The target is a DUF2778 domain-containing protein from Pseudomonadota.

Target sequence: MYYKNMGADLGFNILEQTLNGEIDGVSISAHAVSGGRAGSKAPGAENPILANNPYLTSVKKQGKRAGGPLIMGLYTLRTHEKRANWIRLIPYADNRMRGRAGFAIHGRGARGSDGCIVPTDFNVVKLLHSLVASREASGAAAPILAVYAVGDFDVLDRRLAEWSATA

Starting binder, an 88-residue miniprotein: SLLEKLIKEFNKLVKKLDKKSKKKNPDEDEVNEIMFKLLLVAFKMRKNLSKEEKKEAKKVVSEFVNKRKEYEPKFFIEMMEMTFLKRQ

Structure prediction before any mutation:
Amino acid sequence: MYYKNMGADLGFNILEQTLNGEIDGVSISAHAVSGGRAGSKAPGAENPILANNPYLTSVKKQGKRAGGPLIMGLYTLRTHEKRANWIRLIPYADNRMRGRAGFAIHGRGARGSDGCIVPTDFNVVKLLHSLVASREASGAAAPILAVYAVGDFDVLDRRLAEWSATA
Amino acid sequence: SLLEKLIKEFNKLVKKLDKKSKKKNPDEDEVNEIMFKLLLVAFKMRKNLSKEEKKEAKKVVSEFVNKRKEYEPKFFIEMMEMTFLKRQ
Repeated sequence: MYYKNMGADLGFNILEQTLNGEIDGVSISAHAVSGGRAGSKAPGAENPILANNPYLTSVKKQGKRAGGPLIMGLYTLRTHEKRANWIRLIPYADNRMRGRAGFAIHGRGARGSDGCIVPTDFNVVKLLHSLVASREASGAAAPILAVYAVGDFDVLDRRLAEWSATA
Repeated sequence: SLLEKLIKEFNKLVKKLDKKSKKKNPDEDEVNEIMFKLLLVAFKMRKNLSKEEKKEAKKVVSEFVNKRKEYEPKFFIEMMEMTFLKRQ
């Protein structure tokens, strides 16, 4: 697993659009979207050029708030003081966040996000919250998330075809 | 011809990338958009050019990759290589 070589418990592979890993013996394997926020909850409403496009991470256009996926790098996972099922993503100091903050894993609202990781199955968010909360309660180290972009030829070919048809 | 159009577009984007990336404070979003457009052109070359046309296009793309693989993010170079150079 690529994320394990980065010293992480979880990986979000932007190209494969997957959140994968294991925390305390519990496996995570889920589709997730980062970036491409739309104004609608309709399926497929996220901006297909920006959503899960590693070349356009955190892109802001002049006069718009739409952006690409979360910036690649390492993050620790923490619960939120007031929000249930909102897993804070605390970037490592060397992540170049370009003044952006407040990222999380969460599962509500419109399609896509401004960079937060949104699993399509909300039960994944609930599970992650419980696992992170358990680590905090026991005083164990926070889980580590790696955000990266790796894909074999078939994954890349499919993504480029999708982007080429949209652009 | 399509070959001529795609090579011209690719070279124009490379020239633009060089100019934008060499600024004192490059706009990373702008640079990333140009790199993404380069990948799309390479993809179009692979999908739409004949085998013989791809020989010429391969020279252009290979020159780009070889000059930049020490400077650009690894994932971009890997994607360019997988998109065009490692296929035929």

All structures and binding changes described here are computer predictions, and none has been measured.

Which label fits the binder mutant E28H/N32Y/L40P: beneficial, detrimental or neutral? Detrimental, by a large predicted margin. In the starting design, E28 forms salt bridges with target R96 and R98, N32 grazes target Y55 and L56, and L40 rests against target S164. The mutant cannot be placed reliably on the target. Histidine gives up the negative charge and proline may distort the binder's second helix, but the swaps are not tested separately.

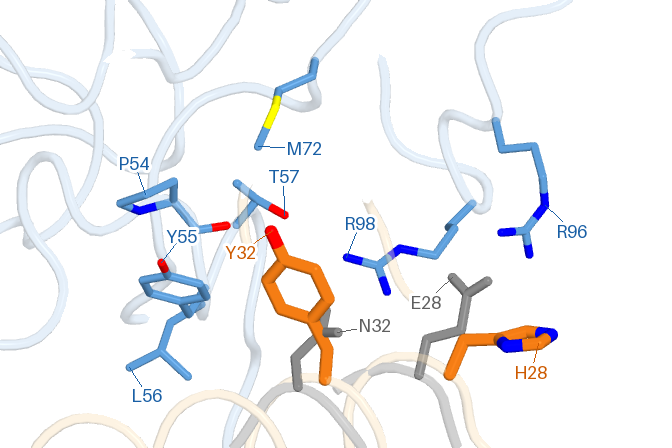
N32Y and E28H overlaid on the starting pose near target Y55, L56, R96 and R98, with old side chains gray, new ones orange and target residues blue. Only one of the repeated predictions is pictured each time, with dashes for its possible hydrogen bonds; the text counts only contacts that most of the models share.

Is F43R/M82I/R87M predicted to be the better binder? No, it is predicted to be far worse, with no dependable bound arrangement. Binder F43 normally covers L160, A161 and S164 on a target helix. Binder M82 meets target D152, F153 and L156, while binder R87 lies against F153 and pairs with D154. Putting a charge on a largely nonpolar patch and removing a salt bridge could both contribute.

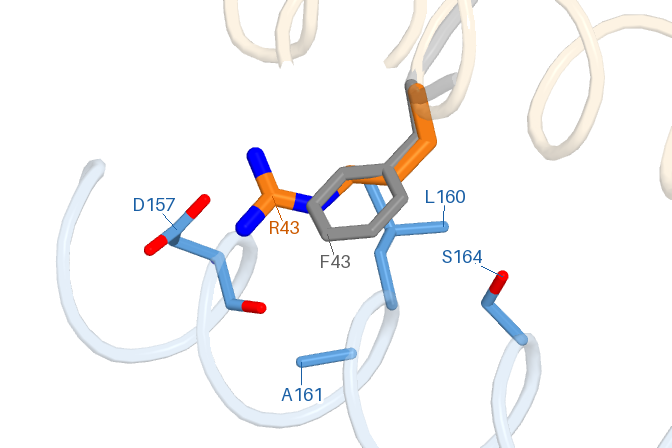
F43R overlaid on the starting pose beside target D157, L160, A161 and S164.

How does M35R/M79Y/Q88N affect complex formation? It is predicted to be favoured, and this mutant becomes the working design. M79, in the binder's fourth helix, touched target Y55 and L156. Y79 instead lies along target F153, L156, D157 and L160 and hydrogen bonds to D157. Binder N32 also settles against target Y55, while binder T83 leaves target L160. Positions 35 and 88 make no lasting contact before or after, so the broad tyrosine ring is the likeliest contributor, though it is not isolated here.

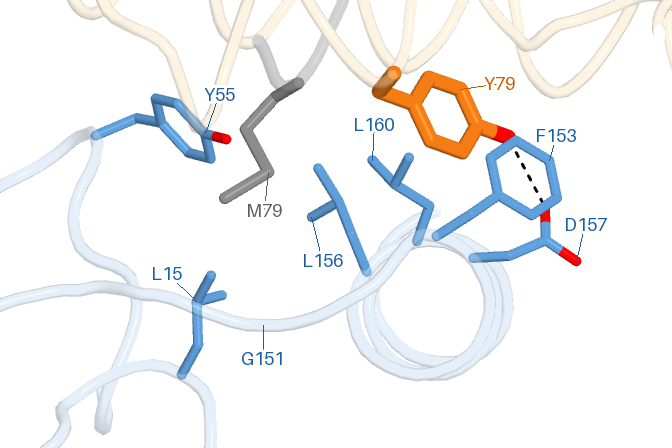
M79Y among target Y55, F153, L156, D157 and L160.

Does Y79I turn the working design into a better or a worse binder? A much worse one, by prediction. Isoleucine reaches target Y55 and L156 but gives up F153, D157 and L160, along with the hydrogen bond. Binder N32 also loses target Y55, and binder E33 and F36 lose target L56. Being hydrophobic seems insufficient here, as a short, branched side chain cannot span the surface that the ring covers.

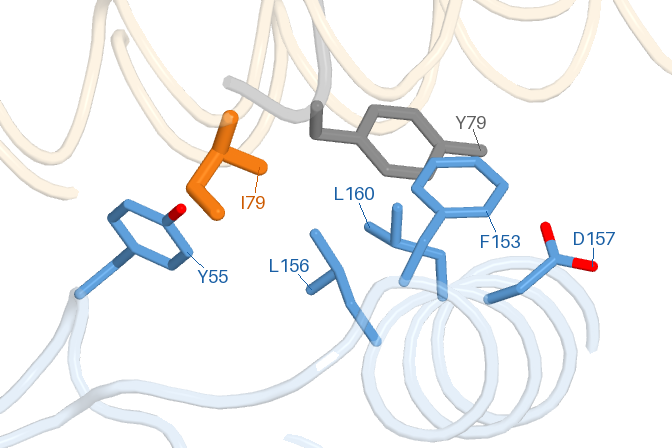
Y79I beside target Y55, F153, L156, D157 and L160.

Is E28L/Y79E/R87L beneficial, detrimental or neutral? It is predicted to be strongly detrimental, and its position on the target is uncertain. The leucines cannot keep the salt bridges from binder E28 to target R96 and R98, or from binder R87 to target D154. Glutamate at 79 would also bring a negative charge close to the target's leucines and D157. Any of these could be costly.

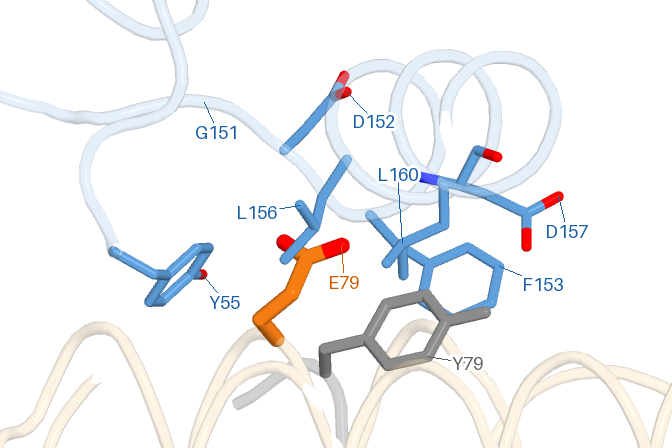
Y79E overlaid on the earlier pose near target F153, L156, D157 and L160.

Is Y79F predicted to bind better than the working design? No, it is predicted to be comparable, and tyrosine stays. Phenylalanine has no hydroxyl to offer target D157, and its ring sits against target L15, Y55 and L156. Binder M82 gains target D152 and binder T83 regains target L160, while binder F43 loses D157. Together with the isoleucine result, this suggests that the aromatic ring matters more than the hydrogen bond.

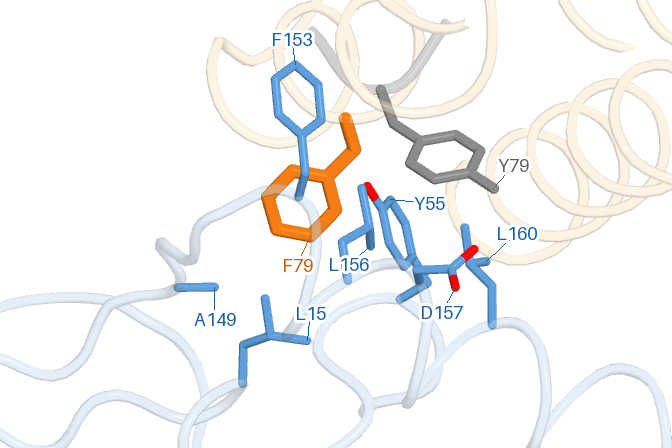
Y79F among target L15, Y55, F153, L156 and D157.

What does F75V do to complex formation? It is predicted to favour it, so valine joins the working design. F75, in the binder's fourth helix, lay against target P54, Y55 and M72, with a backbone hydrogen bond to Y55. Valine only skims target L15, Y55, A149, V150, G151 and L156. Elsewhere, however, binder R35 now meets Y55 and binder L39 reaches L156. Removing bulk may let the second helix seat more closely, which would outweigh the contacts given up.

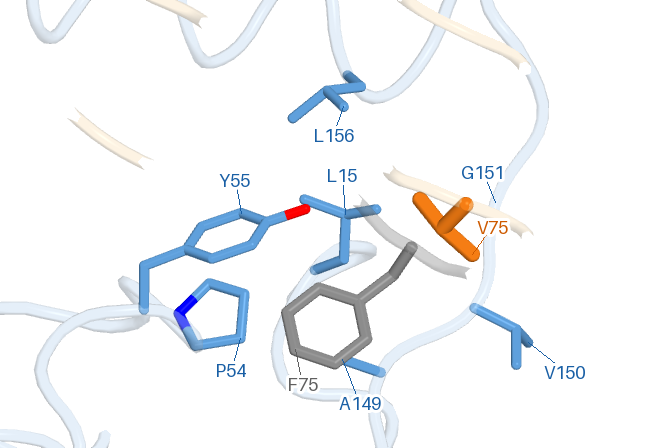
F75V near target L15, P54, Y55, V150 and L156.

Would L39F/E70K/Y79R make a better or a worse binder? A far worse one is predicted, with no trustworthy placement on the target. Binder L39 fits among target Y55, L156 and L160, where phenylalanine may be too bulky. Arginine at 79 replaces the ring with a charged chain beside the same leucines. E70, in a binder loop, has no regular contact to lose, so the other swaps are the more plausible causes.

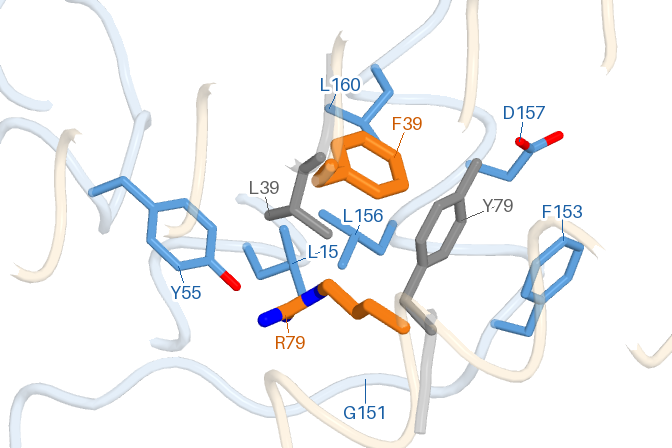
Y79R and L39F overlaid on the earlier pose near target Y55, F153, L156 and L160.

Which label suits D29N/M82F/N88H: beneficial, detrimental or neutral? Detrimental, and heavily so in the prediction. Binder D29 touches target S58 and forms a salt bridge with target R98, whereas neutral asparagine holds neither. F82 keeps methionine's contact with target F153, H88 loses a glancing contact with target D157, and binder F36 comes away from target L56. The missing charge pair is a reasonable suspect, although its share is unknown.

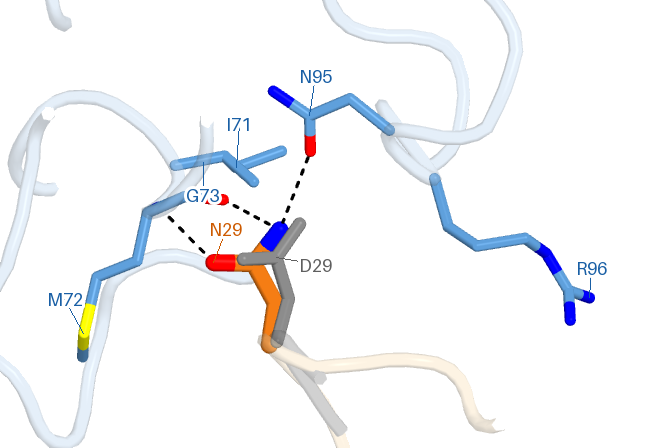
D29N with the earlier binder overlaid on the mutant's pose, near target I71, M72, N95 and R96.

Is N32S/L39V/F43Y predicted to improve binding? No, it is predicted to be much worse. Binder residue 32 trades contact with target Y55 for a hydrogen bond to S58. The shorter V39 keeps target Y55 and L160 but misses L156, and Y43 keeps target L160, A161 and S164 but misses D157. Binder D29 and E33 gain salt bridges to target R65, while D29 draws back from R98, binder R35 leaves Y55 and binder Y79 loses its hydrogen bond. The new polar contacts apparently do not make up for looser central packing.

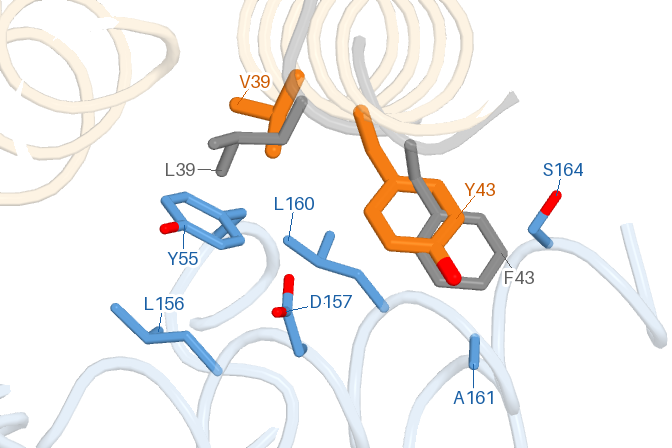
F43Y and L39V beside target Y55, L156, L160, A161 and S164.

What is the effect of F43N on complex formation? It is predicted to be strongly disfavoured. F43 spans target D157, L160, A161 and S164, but the small, polar asparagine retains only L160. The binder shifts, separating its R35 from target Y55 and its L39 from target L156, and breaking Y79's hydrogen bond. The phenyl ring therefore seems to hold the wider interface in position.

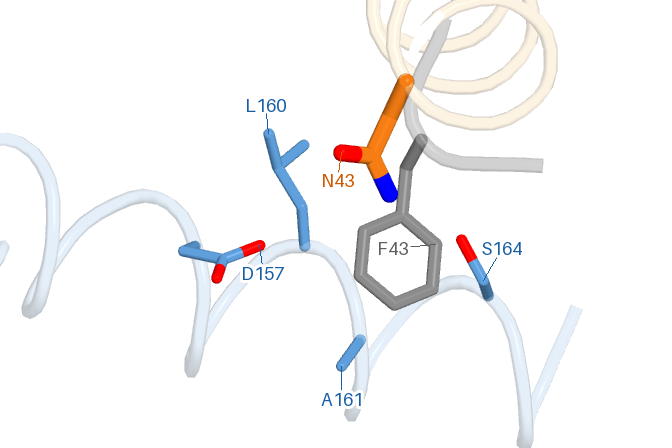
F43N beside target D157, L160, A161 and S164.

Does N32G/L40Q/Y79W give a better or a worse binder? A far worse one, according to the model. G32 only brushes target Y55, and Q40 exchanges leucine's packing against target L160 and S164 for faint contact with W163 and S164. W79 lies against target L15, Y55 and L156, without the hydrogen bond. Binder L39 loses both target leucines and binder F43 loses D157, although binder T83 gains L160. Phenylalanine at 79 had the same partners as tryptophan and was tolerated, so the larger ring cannot simply be blamed. Glycine may also weaken the helix.

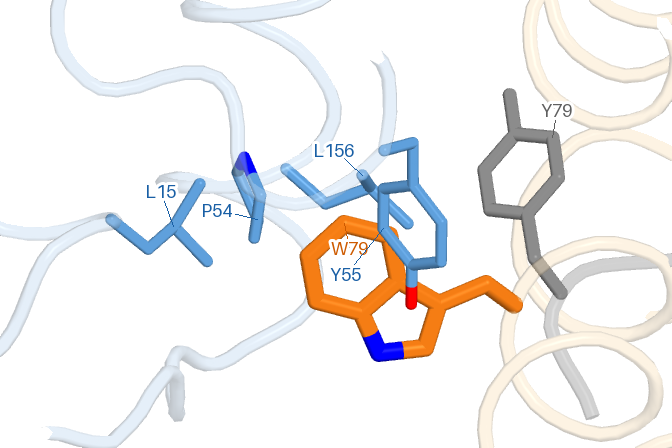
Y79W with the earlier binder overlaid on the mutant's pose, near target L15, P54, Y55 and L156.

Is L39M beneficial, detrimental or neutral? It is computed to be severely detrimental. Methionine touches the same target residues as leucine: Y55, L156 and L160. Binder F36 gains target L160 and loses L56, and binder R46 loses target F153. These modest changes do not explain so large a drop, though leucine's compact, branched shape may fit better than a flexible chain.

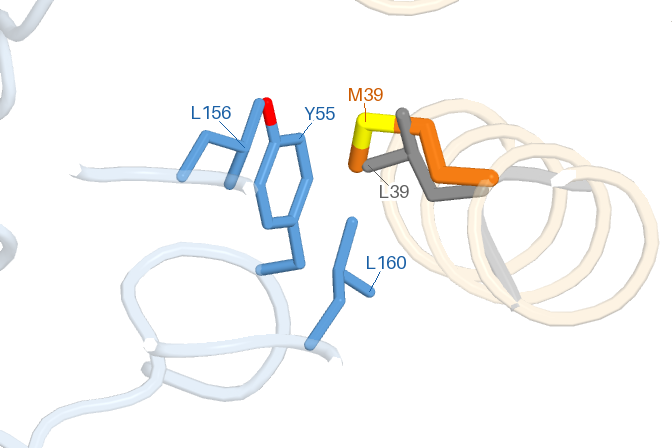
L39M among target Y55, L156 and L160.

Is R35H predicted to be the better binder? No, it is predicted to be worse. Both side chains lie against target Y55, and the only loss is binder D29's packing against target R98. Arginine's reach or charge may help position this end of the second helix, but the contacts leave the reason open.

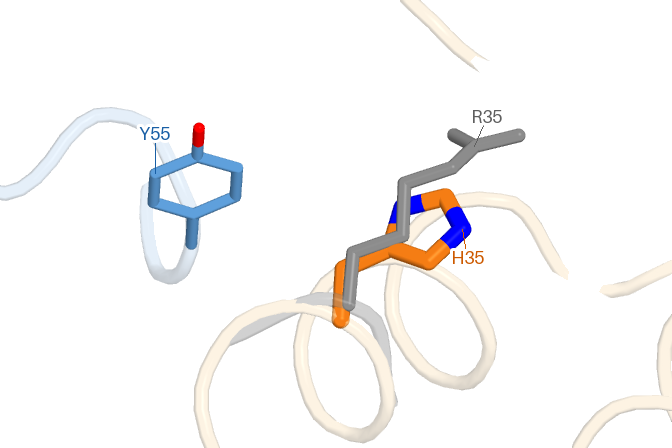
R35H beside target Y55.

How does complex formation respond to F36E/F43W/M82F? It is predicted to be greatly disfavoured, and the model finds no convincing way to dock the mutant. Binder F36 nestles among target I49, N53, Y55, L56 and W163, a largely nonpolar site that should suit glutamate poorly. The other swaps add bulk against target L160 and F153, and their own effects remain unresolved.

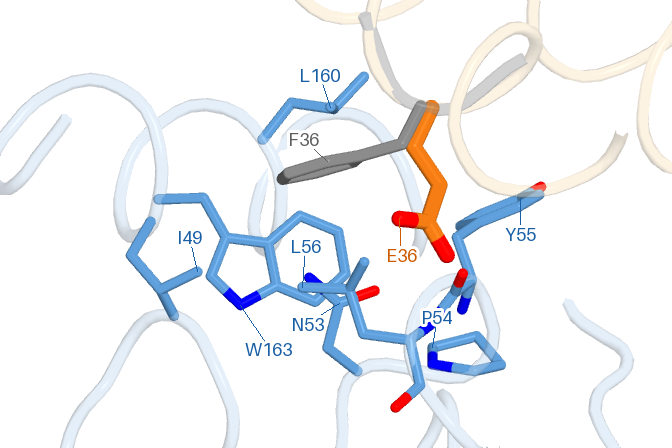
F36E overlaid on the earlier pose among target I49, N53, Y55, L56 and W163.

Does F43T make the binder better or worse? Much worse, by prediction, with no reliable bound structure. Threonine is small, polar and less suited to a helix, and it probably cannot cover target D157, L160, A161 and S164 as phenylalanine does. Like the asparagine swap, this points to a need for a broad nonpolar side chain.

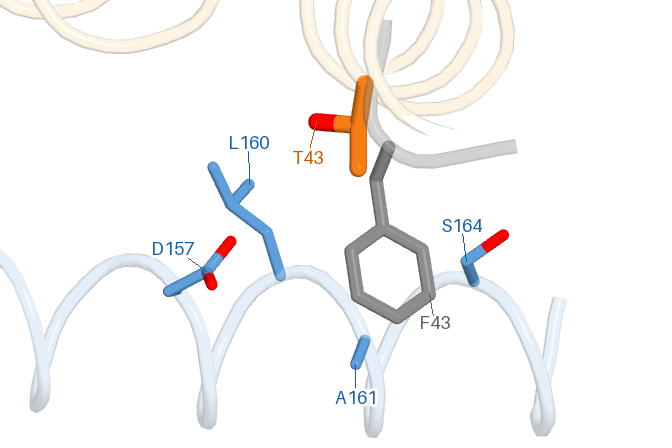
F43T overlaid on the earlier pose beside target D157, L160, A161 and S164.

Which label describes L39Y/L40Q/Y79V: beneficial, detrimental or neutral? Detrimental, with a large predicted loss and no well-defined complex. All the replaced binder residues contact target L160. Tyrosine may crowd position 39, glutamine makes position 40 polar, and valine removes the ring at 79. The result agrees with the earlier isoleucine swap at 79 but does not single out a cause.

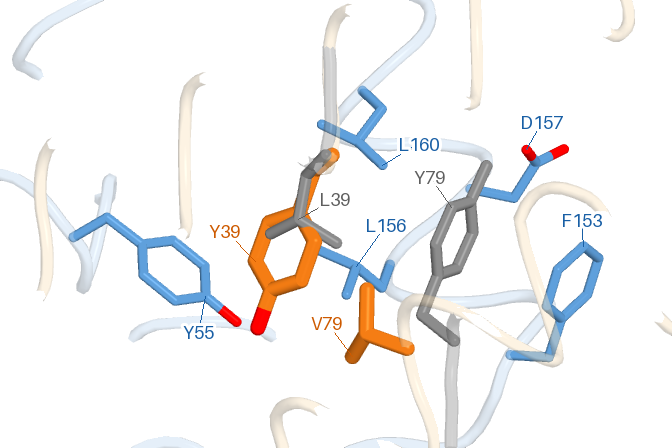
Y79V and L39Y overlaid on the earlier pose near target Y55, F153, L156 and L160.

The best design overall carries M35R/F75V/M79Y/Q88N. It is predicted to bind far better than the starting design, through a confidently modelled interface.

Final sequence: SLLEKLIKEFNKLVKKLDKKSKKKNPDEDEVNEIRFKLLLVAFKMRKNLSKEEKKEAKKVVSEFVNKRKEYEPKVFIEYMEMTFLKRN

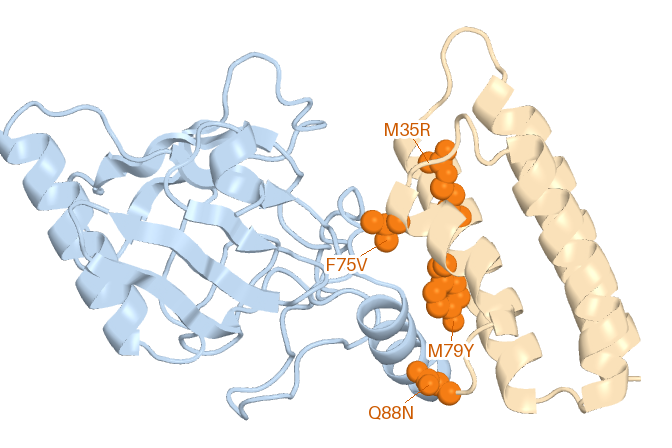
The whole final complex, with the target pale blue, the binder pale orange and the side chains that differ from the start shown as orange spheres.

The predictions favour a binder that covers the target's loop around Y55 and its helix from F153 to S164 with well-fitted nonpolar side chains. Single swaps support phenylalanine at binder position 43, leucine at 39, tyrosine or phenylalanine at 79, valine over phenylalanine at 75, and arginine over histidine at 35. Binder F36, L40, N32 and M82 complete the packing. At the edges, binder E28 and D29 pair with the target's arginines around R96 and R98, and binder R46 pairs with target D157. The case for these supporting positions rests on modelled contacts or combined swaps.

The predictions argue against small polar residues at 43, a short branched residue at 79, and even the mild change to methionine at 39. Less directly, they discourage placing charges in the nonpolar centre, neutralising the acidic edge, or putting proline or glycine in the second helix.